# Nanobody design against a Faecalibaculum rodentium PadR regulator

The target is a PadR family transcriptional regulator from Faecalibaculum rodentium, possibly a single domain of it. The site is mostly helical, with some strand and loop, and mixes hydrophobic and charged side chains.

Target sequence: MYENDLPLTESMFYILLALHEPRHGYAITQAVEQMTCSRVKLGAGTLYGALKTMQKKGWIEPCGEAPGSRGKKEYRLTREGSEVFEAETERMKEALKNAERVL

Starting nanobody (VHH): QVQLQESGGGLVQPGGSLRLSCAASGRTDGIVSGSWFRQAPGKEREFVAVAIWKVGLTFYADSVQGRFTVSRDDAKNTVYLQMNSLKPEDTAVYYCAILAPPGRRSLYTYWGQGTQVTVSS

Folding the sequences together gives this model.
Amino acid sequence: MYENDLPLTESMFYILLALHEPRHGYAITQAVEQMTCSRVKLGAGTLYGALKTMQKKGWIEPCGEAPGSRGKKEYRLTREGSEVFEAETERMKEALKNAERVL
Amino acid sequence: QVQLQESGGGLVQPGGSLRLSCAASGRTDGIVSGSWFRQAPGKEREFVAVAIWKVGLTFYADSVQGRFTVSRDDAKNTVYLQMNSLKPEDTAVYYCAILAPPGRRSLYTYWGQGTQVTVSS
């Protein structure tokens, strides 16, 4: 249970979503922009601050041995990261379900 | 530890439809997501679609939004890609990717062999 970690920031949510495939930092930014039709644009400070926090929480980990990265640091999702992502998604589904009661 | 079998590719006219399948076997407990990528000749592999297993969330590349539908069948450990309104620009080798644990802490991406889709009149 990840109740004390929720809600995630919007940035953390989309970074975890993008890391369902290993990516280096710039590729994460590109994926998040694509997913959100350019509404969410992650600046370098915001991106690497969020990555540092999520790595400390054990949600992502570096995988610098990835082929084709040409020495770029890549990140990948951990099992805990996938679980917290799923928990946040369920929290948002519950919120939407409750909101729909008055729409 | 996970083996993937892709099928459903082929030659189709513009505006036509194809359905790709990707069946996973082996250690298939704990699948996190199933996704599709494609690679056209001379281009980098690009993301097409993902289905996130437990929560049912799907996401698509802008170029296929509204035309392609990704889905899964939990009983068969199979990911599908329904491709409608196909365009010549969709011509590529399509790869299935499954994100799953080889153990308890790590996740690994398993790749299929690819299936050719050709959209041509």

Numbering is sequential along each chain, not by an antibody scheme. Nothing here is measured in the lab: every structure and effect comes from a prediction model. Each mutant is made from, and compared with, the best design so far.

At the start, the binder's CDR2 lies against target His20, Gln34, Met35 and the helix bearing Phe85 and Glu86. CDR3 meets target His20 and Leu77 to Arg79.

Mutant 1. When S33L+R105Y is introduced, predicted binding is greatly weakened. Ser33 in CDR1 grazes target His20, and Arg105 in CDR3 makes a backbone-to-backbone hydrogen bond with target Arg79. The mutant cannot be placed reliably, so the effects of its two hydrophobic replacements remain unclear.

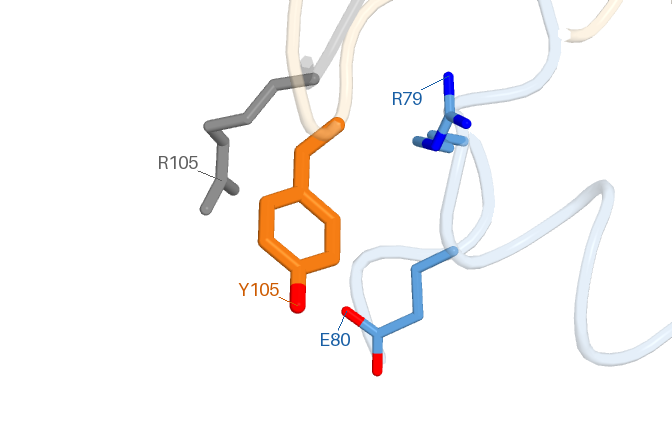
R105Y near target Arg79 and Glu80, with the old side chain gray, the new one orange and target residues blue. Each close-up shows one of several predicted models, with close polar atoms joined by dashes; some don't hold up in repeat predictions, and the text doesn't count them.

Mutant 2. Should G30R+L57Y be made, recognition is expected to stay about the same. Arg30 in CDR1 gains a salt bridge to target Glu86 but sits near the like charge of target Arg79, and the two may cancel. In CDR2, Tyr57 rests on target Leu17, whereas leucine brushes target Phe85.

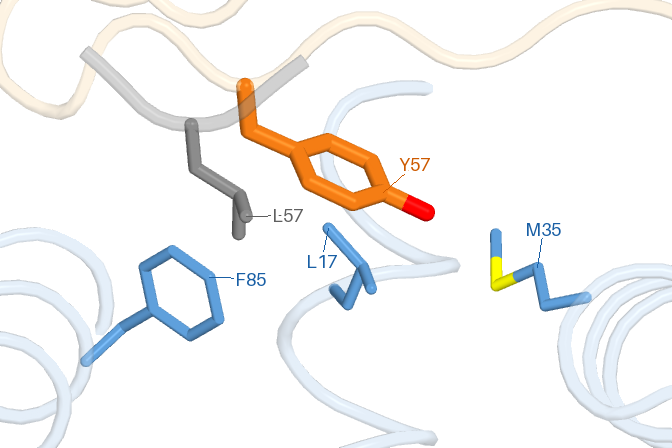
L57Y with target Leu17, Met35 and Phe85.

Mutant 3. Predicted affinity for G30Y+L57D declines. Gly30 has no stable contact to lose, while Leu57 is beside target Phe85. No dependable complex emerges, though a carboxylate plausibly suits that hydrophobic neighbor poorly.

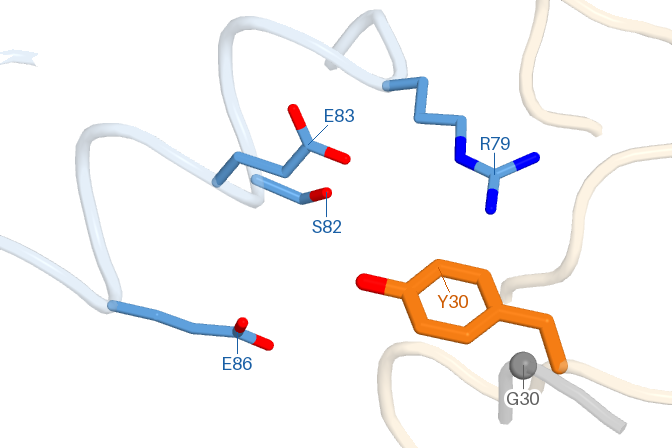
G30Y with target Arg79, Ser82, Glu83 and Glu86.

Mutant 4. According to the model, F59W+L99I+L107V sharply decreases binding. Three contacts are altered at once: Phe59 in CDR2 with target Gln34 and Met35, Leu99 in CDR3 with target His20, and Leu107 in CDR3 with target Leu77 to Arg79. The binding mode becomes uncertain, and no single substitution can be blamed.

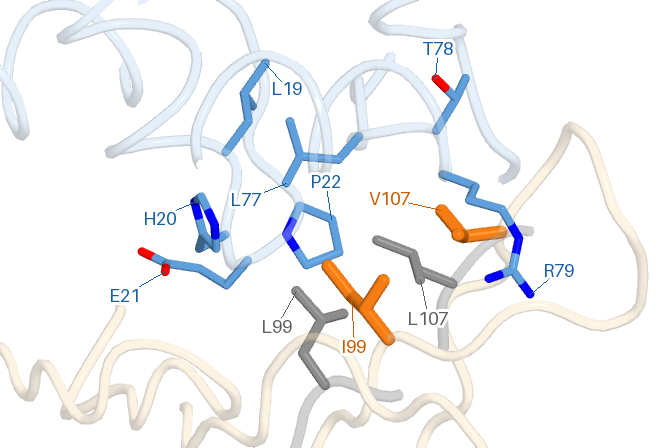
L107V and L99I with target Leu19 to Pro22 and Leu77 to Arg79.

Mutant 5. With F59M+L99I, modelled binding is weakened. Again there is no trustworthy pose. The recurrence of L99I suggests that a beta-branched side chain fits poorly against target His20, but losing the ring at binder position 59 could also matter.

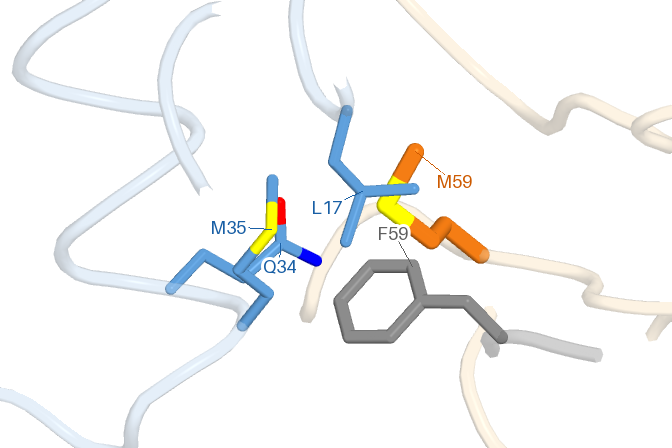
F59M with target Leu17, Gln34 and Met35.

Mutant 6. If I52L+K54S is made, recognition is predicted to deteriorate. In CDR2, Ile52 lies between target His20 and Phe85, and Lys54 leans on target Glu86. Serine lacks lysine's reach and complementary charge, but the mutant is too uncertainly placed to confirm that explanation.

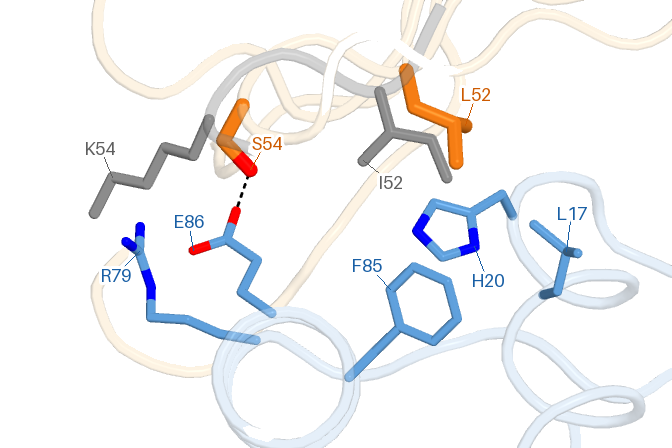
I52L and K54S with target Leu17, His20, Arg79, Phe85 and Glu86.

Mutant 7. Computed affinity for V50L+F59W improves. In CDR2, Val50 makes no lasting contact, whereas the longer leucine reaches target His20. Trp59 keeps the contact with target Met35, though not with Gln34. Added hydrophobic coverage probably helps, and both substitutions are carried forward.

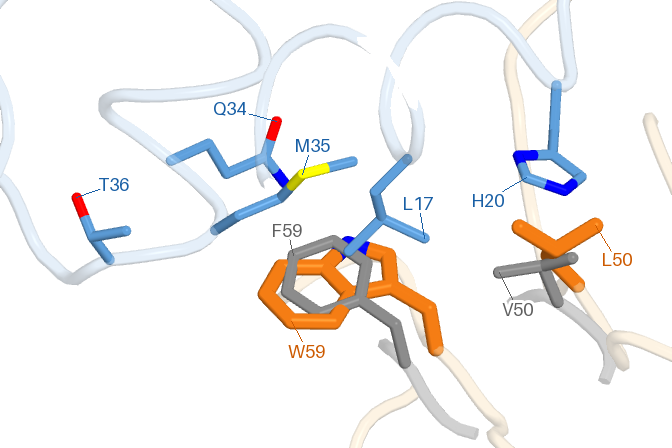
F59W and V50L with target Leu17, His20, Gln34, Met35 and Thr36.

Mutant 8. In the model, S106L+L107F decreases binding. Leucine at 106 in CDR3 cannot make the serine's hydrogen bond to target Glu61. Phe107 trades target Leu77 for Ser82, which binder Val32 stops contacting. A new salt bridge from binder Lys54 to target Glu86 apparently does not compensate.

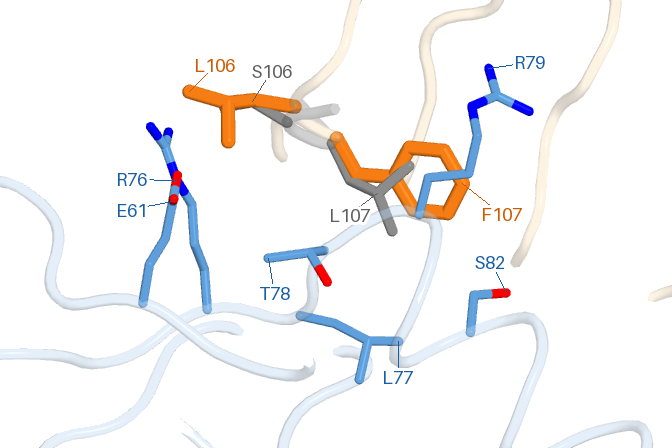
L107F and S106L with target Glu61, Arg76 to Arg79 and Ser82.

Mutant 9. When L50V+W59F+R104P is introduced, predicted binding weakens. Val50 loses target His20, and Phe59 lies on target Leu17 instead of Met35. Position 104 in CDR3 only skims target Arg79 either way. This supports the Leu50 and Trp59 pair, although proline may carry its own cost.

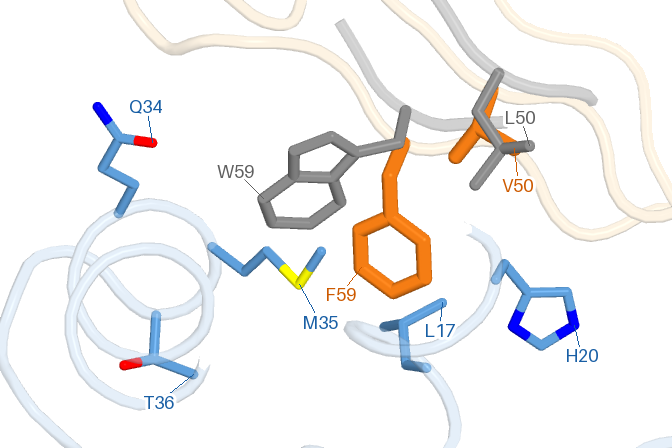
W59F and L50V with target Leu17, His20, Gln34, Met35 and Thr36.

Mutant 10. Should I52L+L57K+R104D be made, recognition is expected to deteriorate severely. Ile52 and Leu57 both now rest on target Phe85, while Arg104 is peripheral. The model finds no convincing arrangement. As in mutant 3, a charge beside that ring is a possible cause.

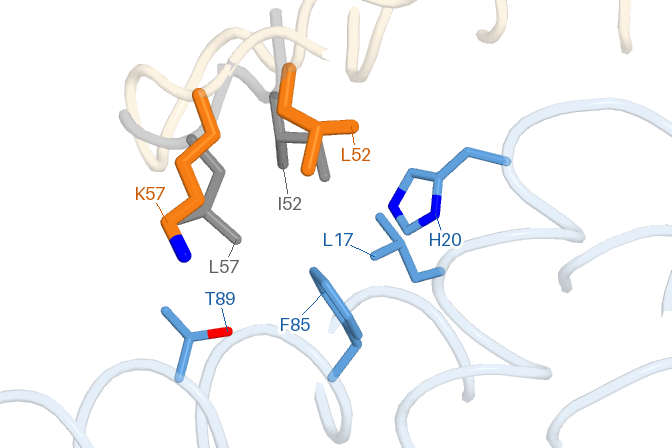
I52L and L57K with target Leu17, His20, Phe85 and Thr89.

Mutant 11. Predicted affinity for S106K+Y108L shows no real change. Lys106 gives up the hydrogen bond to target Glu61 and approaches the positive target Arg76, which position 108 in CDR3 touches lightly either way. A new hydrogen bond from binder Asp62 to target Gln34 may offset the cost. Neither substitution is kept.

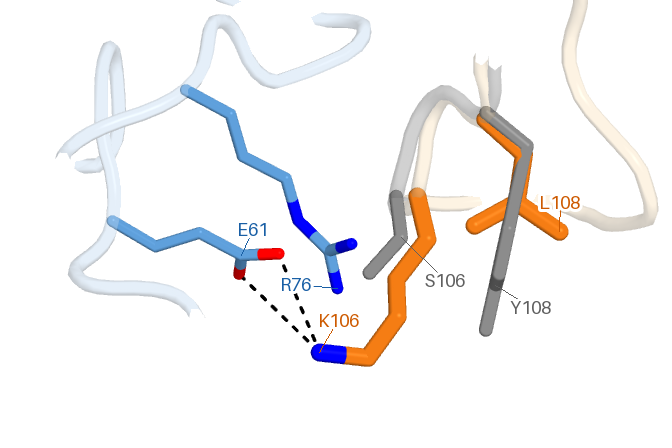
S106K and Y108L with target Glu61 and Arg76.

Mutant 12. According to the model, L57I+R105H increases binding. Ile57 stays on target Phe85, and His105 preserves both the contact with target Thr78 and the backbone bond to Arg79. The visible gain is at binder Trp59, which adds contacts with target Arg23 and Ala31 and a hydrogen bond to Gln34. The nanobody may sit better overall, and both substitutions are kept.

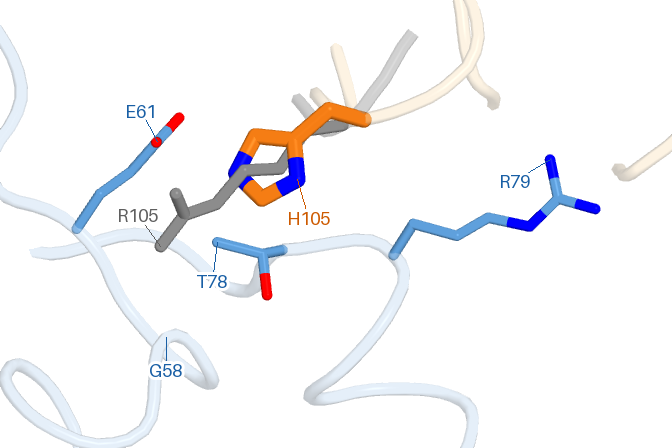
R105H with target Gly58, Glu61, Thr78 and Arg79.

Mutant 13. With V55Y+L99H, modelled binding is much weaker. Val55 in CDR2 sits against target Glu86 and Thr89, with a backbone hydrogen bond to Lys93, and Leu99 covers target His20. No reliable pose results. Tyrosine may be too large against the helix, or histidine too polar at 99.

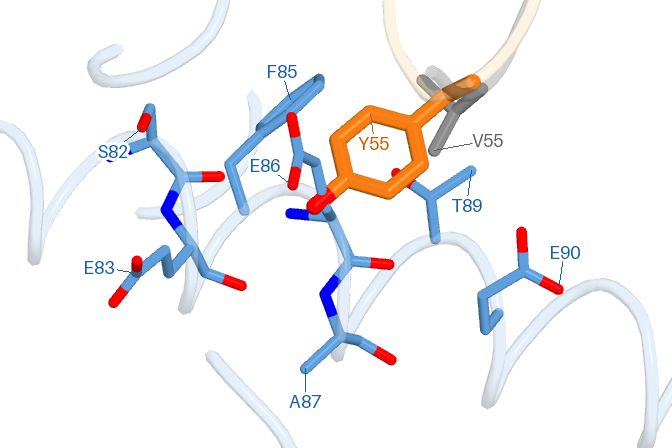
V55Y, laid onto the earlier design's pose, with target Phe85, Glu86, Thr89 and Glu90.

Mutant 14. If G56D+P102G+S106T is made, recognition is predicted to improve. Asp56 in CDR2 brings a negative charge into slight contact with target Lys93. Position 102 in CDR3 still has no steady partner, and Thr106 adds target Arg79 to its glancing contacts with Glu61 and Arg76. Hydrogen bonds from binder Ser35 to target Glu21 and binder Val55 to target Lys93 are lost, so the contacts do not explain the gain. All three substitutions are carried forward.

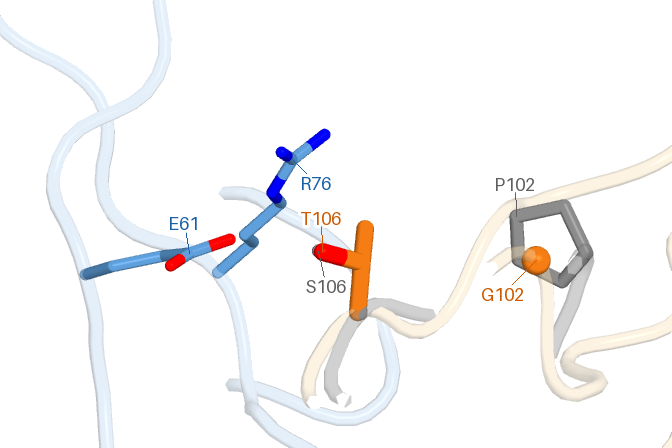
S106T and P102G with target Glu61 and Arg76.

Mutant 15. Computed affinity for T106G+L107N declines. Gly106 loses the threonine's light contacts. Asn107 hydrogen bonds to the backbone of target Leu77 and Thr78, and binder Ser35 regains target Glu21. These polar gains seem not to replace the leucine's hydrophobic fit, though glycine may also loosen the loop.

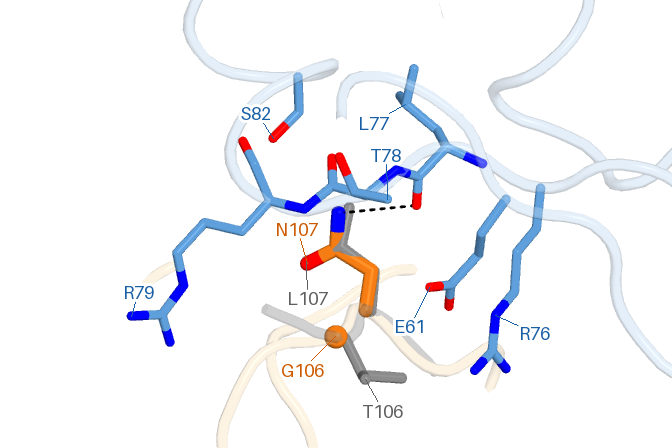
L107N and T106G with target Glu61, Arg76 to Arg79 and Ser82.

Mutant 16. In the model, V55I+G103A+L107R strongly decreases binding. Ile55 adds bulk by target Glu86 and Thr89, while Ala103 and Arg107 replace CDR3 residues next to target Arg79. Charge repulsion from Arg107 is plausible, but the pose is too uncertain to tell.

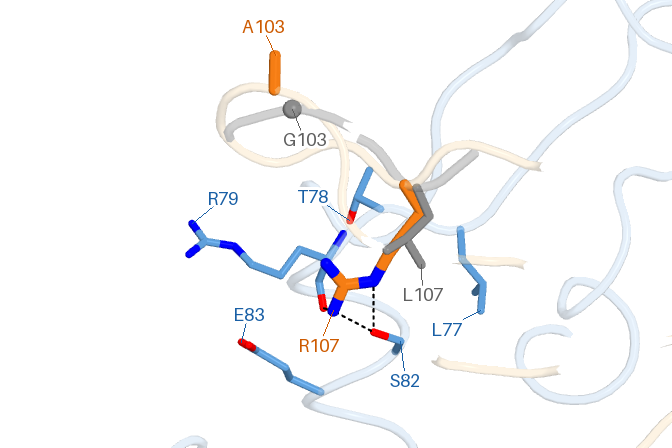
L107R and G103A with target Leu77 to Arg79, Ser82 and Glu83.

Mutant 17. When S33T+K54N+L107W is introduced, predicted binding is greatly weakened. Position 33 grows beside target His20, position 54 loses its charge by target Glu86, and a large indole replaces the leucine on target Leu77 to Arg79. Crowding is possible, but no credible complex is available to show it.

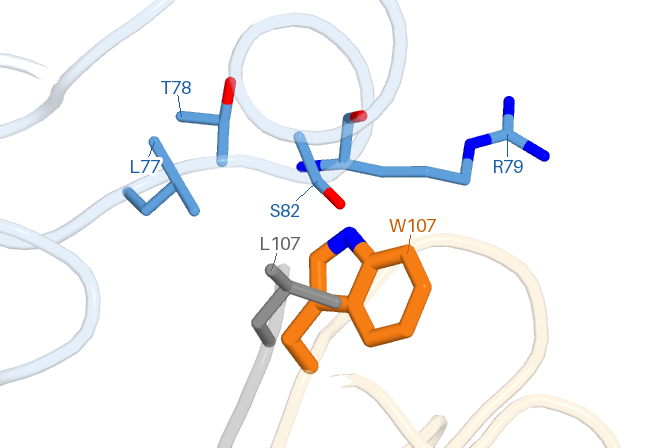
L107W with target Leu77 to Arg79 and Ser82.

Mutant 18. Should I52L+I57F be made, recognition is expected to deteriorate. Leu52 retains target His20 and Phe85, while Phe57 leaves Phe85 for target Leu17. That shift is the visible change, although every mutant containing I52L has fared worse.

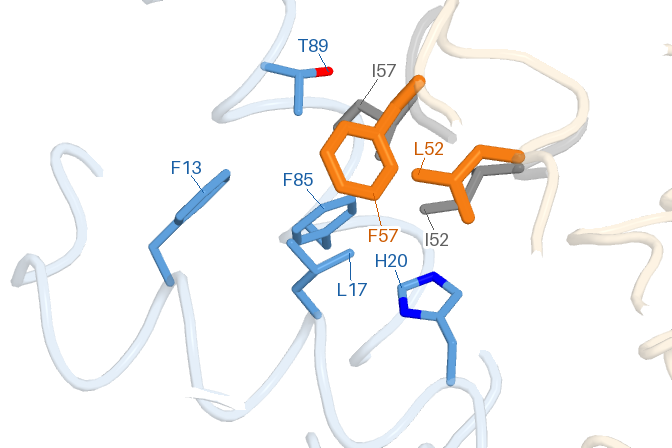
I52L and I57F with target Phe13, Leu17, His20, Phe85 and Thr89.

Mutant 19. Predicted affinity for I57Y+H105Y declines. Tyr57 also moves from target Phe85 to Leu17. Tyr105 keeps the backbone bond to target Arg79 but loses the hydrogen bond and packing that His105 now makes with target Glu80, while binder Ser35 regains target Glu21. Since Tyr57 is tolerated in mutant 2, the loss at Glu80 may matter.

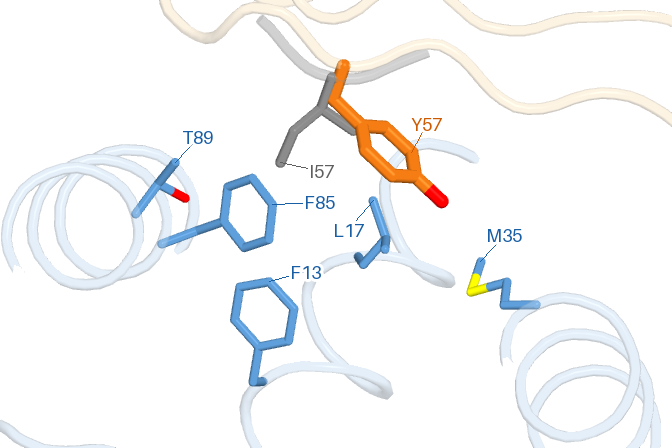
I57Y with target Phe13, Leu17, Met35, Phe85 and Thr89.

The best design overall is mutant 14, which carries V50L+G56D+L57I+F59W+P102G+R105H+S106T. Its interface is confidently modelled, and its predicted binding is far better than that of the starting nanobody.

Final sequence: QVQLQESGGGLVQPGGSLRLSCAASGRTDGIVSGSWFRQAPGKEREFVALAIWKVDITWYADSVQGRFTVSRDDAKNTVYLQMNSLKPEDTAVYYCAILAPGGRHTLYTYWGQGTQVTVSS

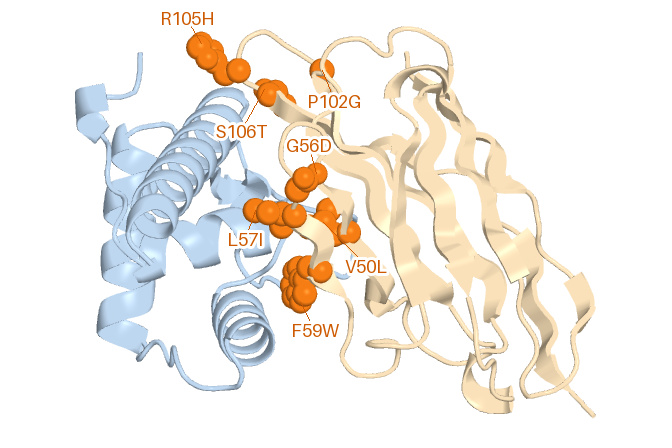
The final complex, with the target pale blue, the binder pale orange and side chains that differ from the start as orange spheres.

The predictions favor medium-sized aliphatic side chains around target His20 and Phe85, supplied by binder Leu50, Ile52, Ile57 and Leu99. Binder Trp59 covers target Arg23, Ala31, Gln34 and Met35, and joins the framework's Asp62 and Tyr60 backbone in hydrogen bonding to Gln34. Framework Phe37 and Phe47 rest on target Glu21, while binder Val32, Lys54 and Val55 line the target helix from Ser82 to Thr89. In CDR3, the predictions favor leucine at 107 against target Leu77 to Arg79, a small hydroxyl side chain at 106, and histidine at 105, which bonds to target Glu80 and the Arg79 backbone.

Because substitutions are tested only in groups, what to avoid is an inference. The predictions disfavor charge at binder position 57, rings there in place of isoleucine, more bulk at 33 or 55, and replacing Ile52, Lys54, Leu99 or Leu107. They do not reliably reward an extra salt bridge or hydrogen bond when the surrounding fit is disturbed.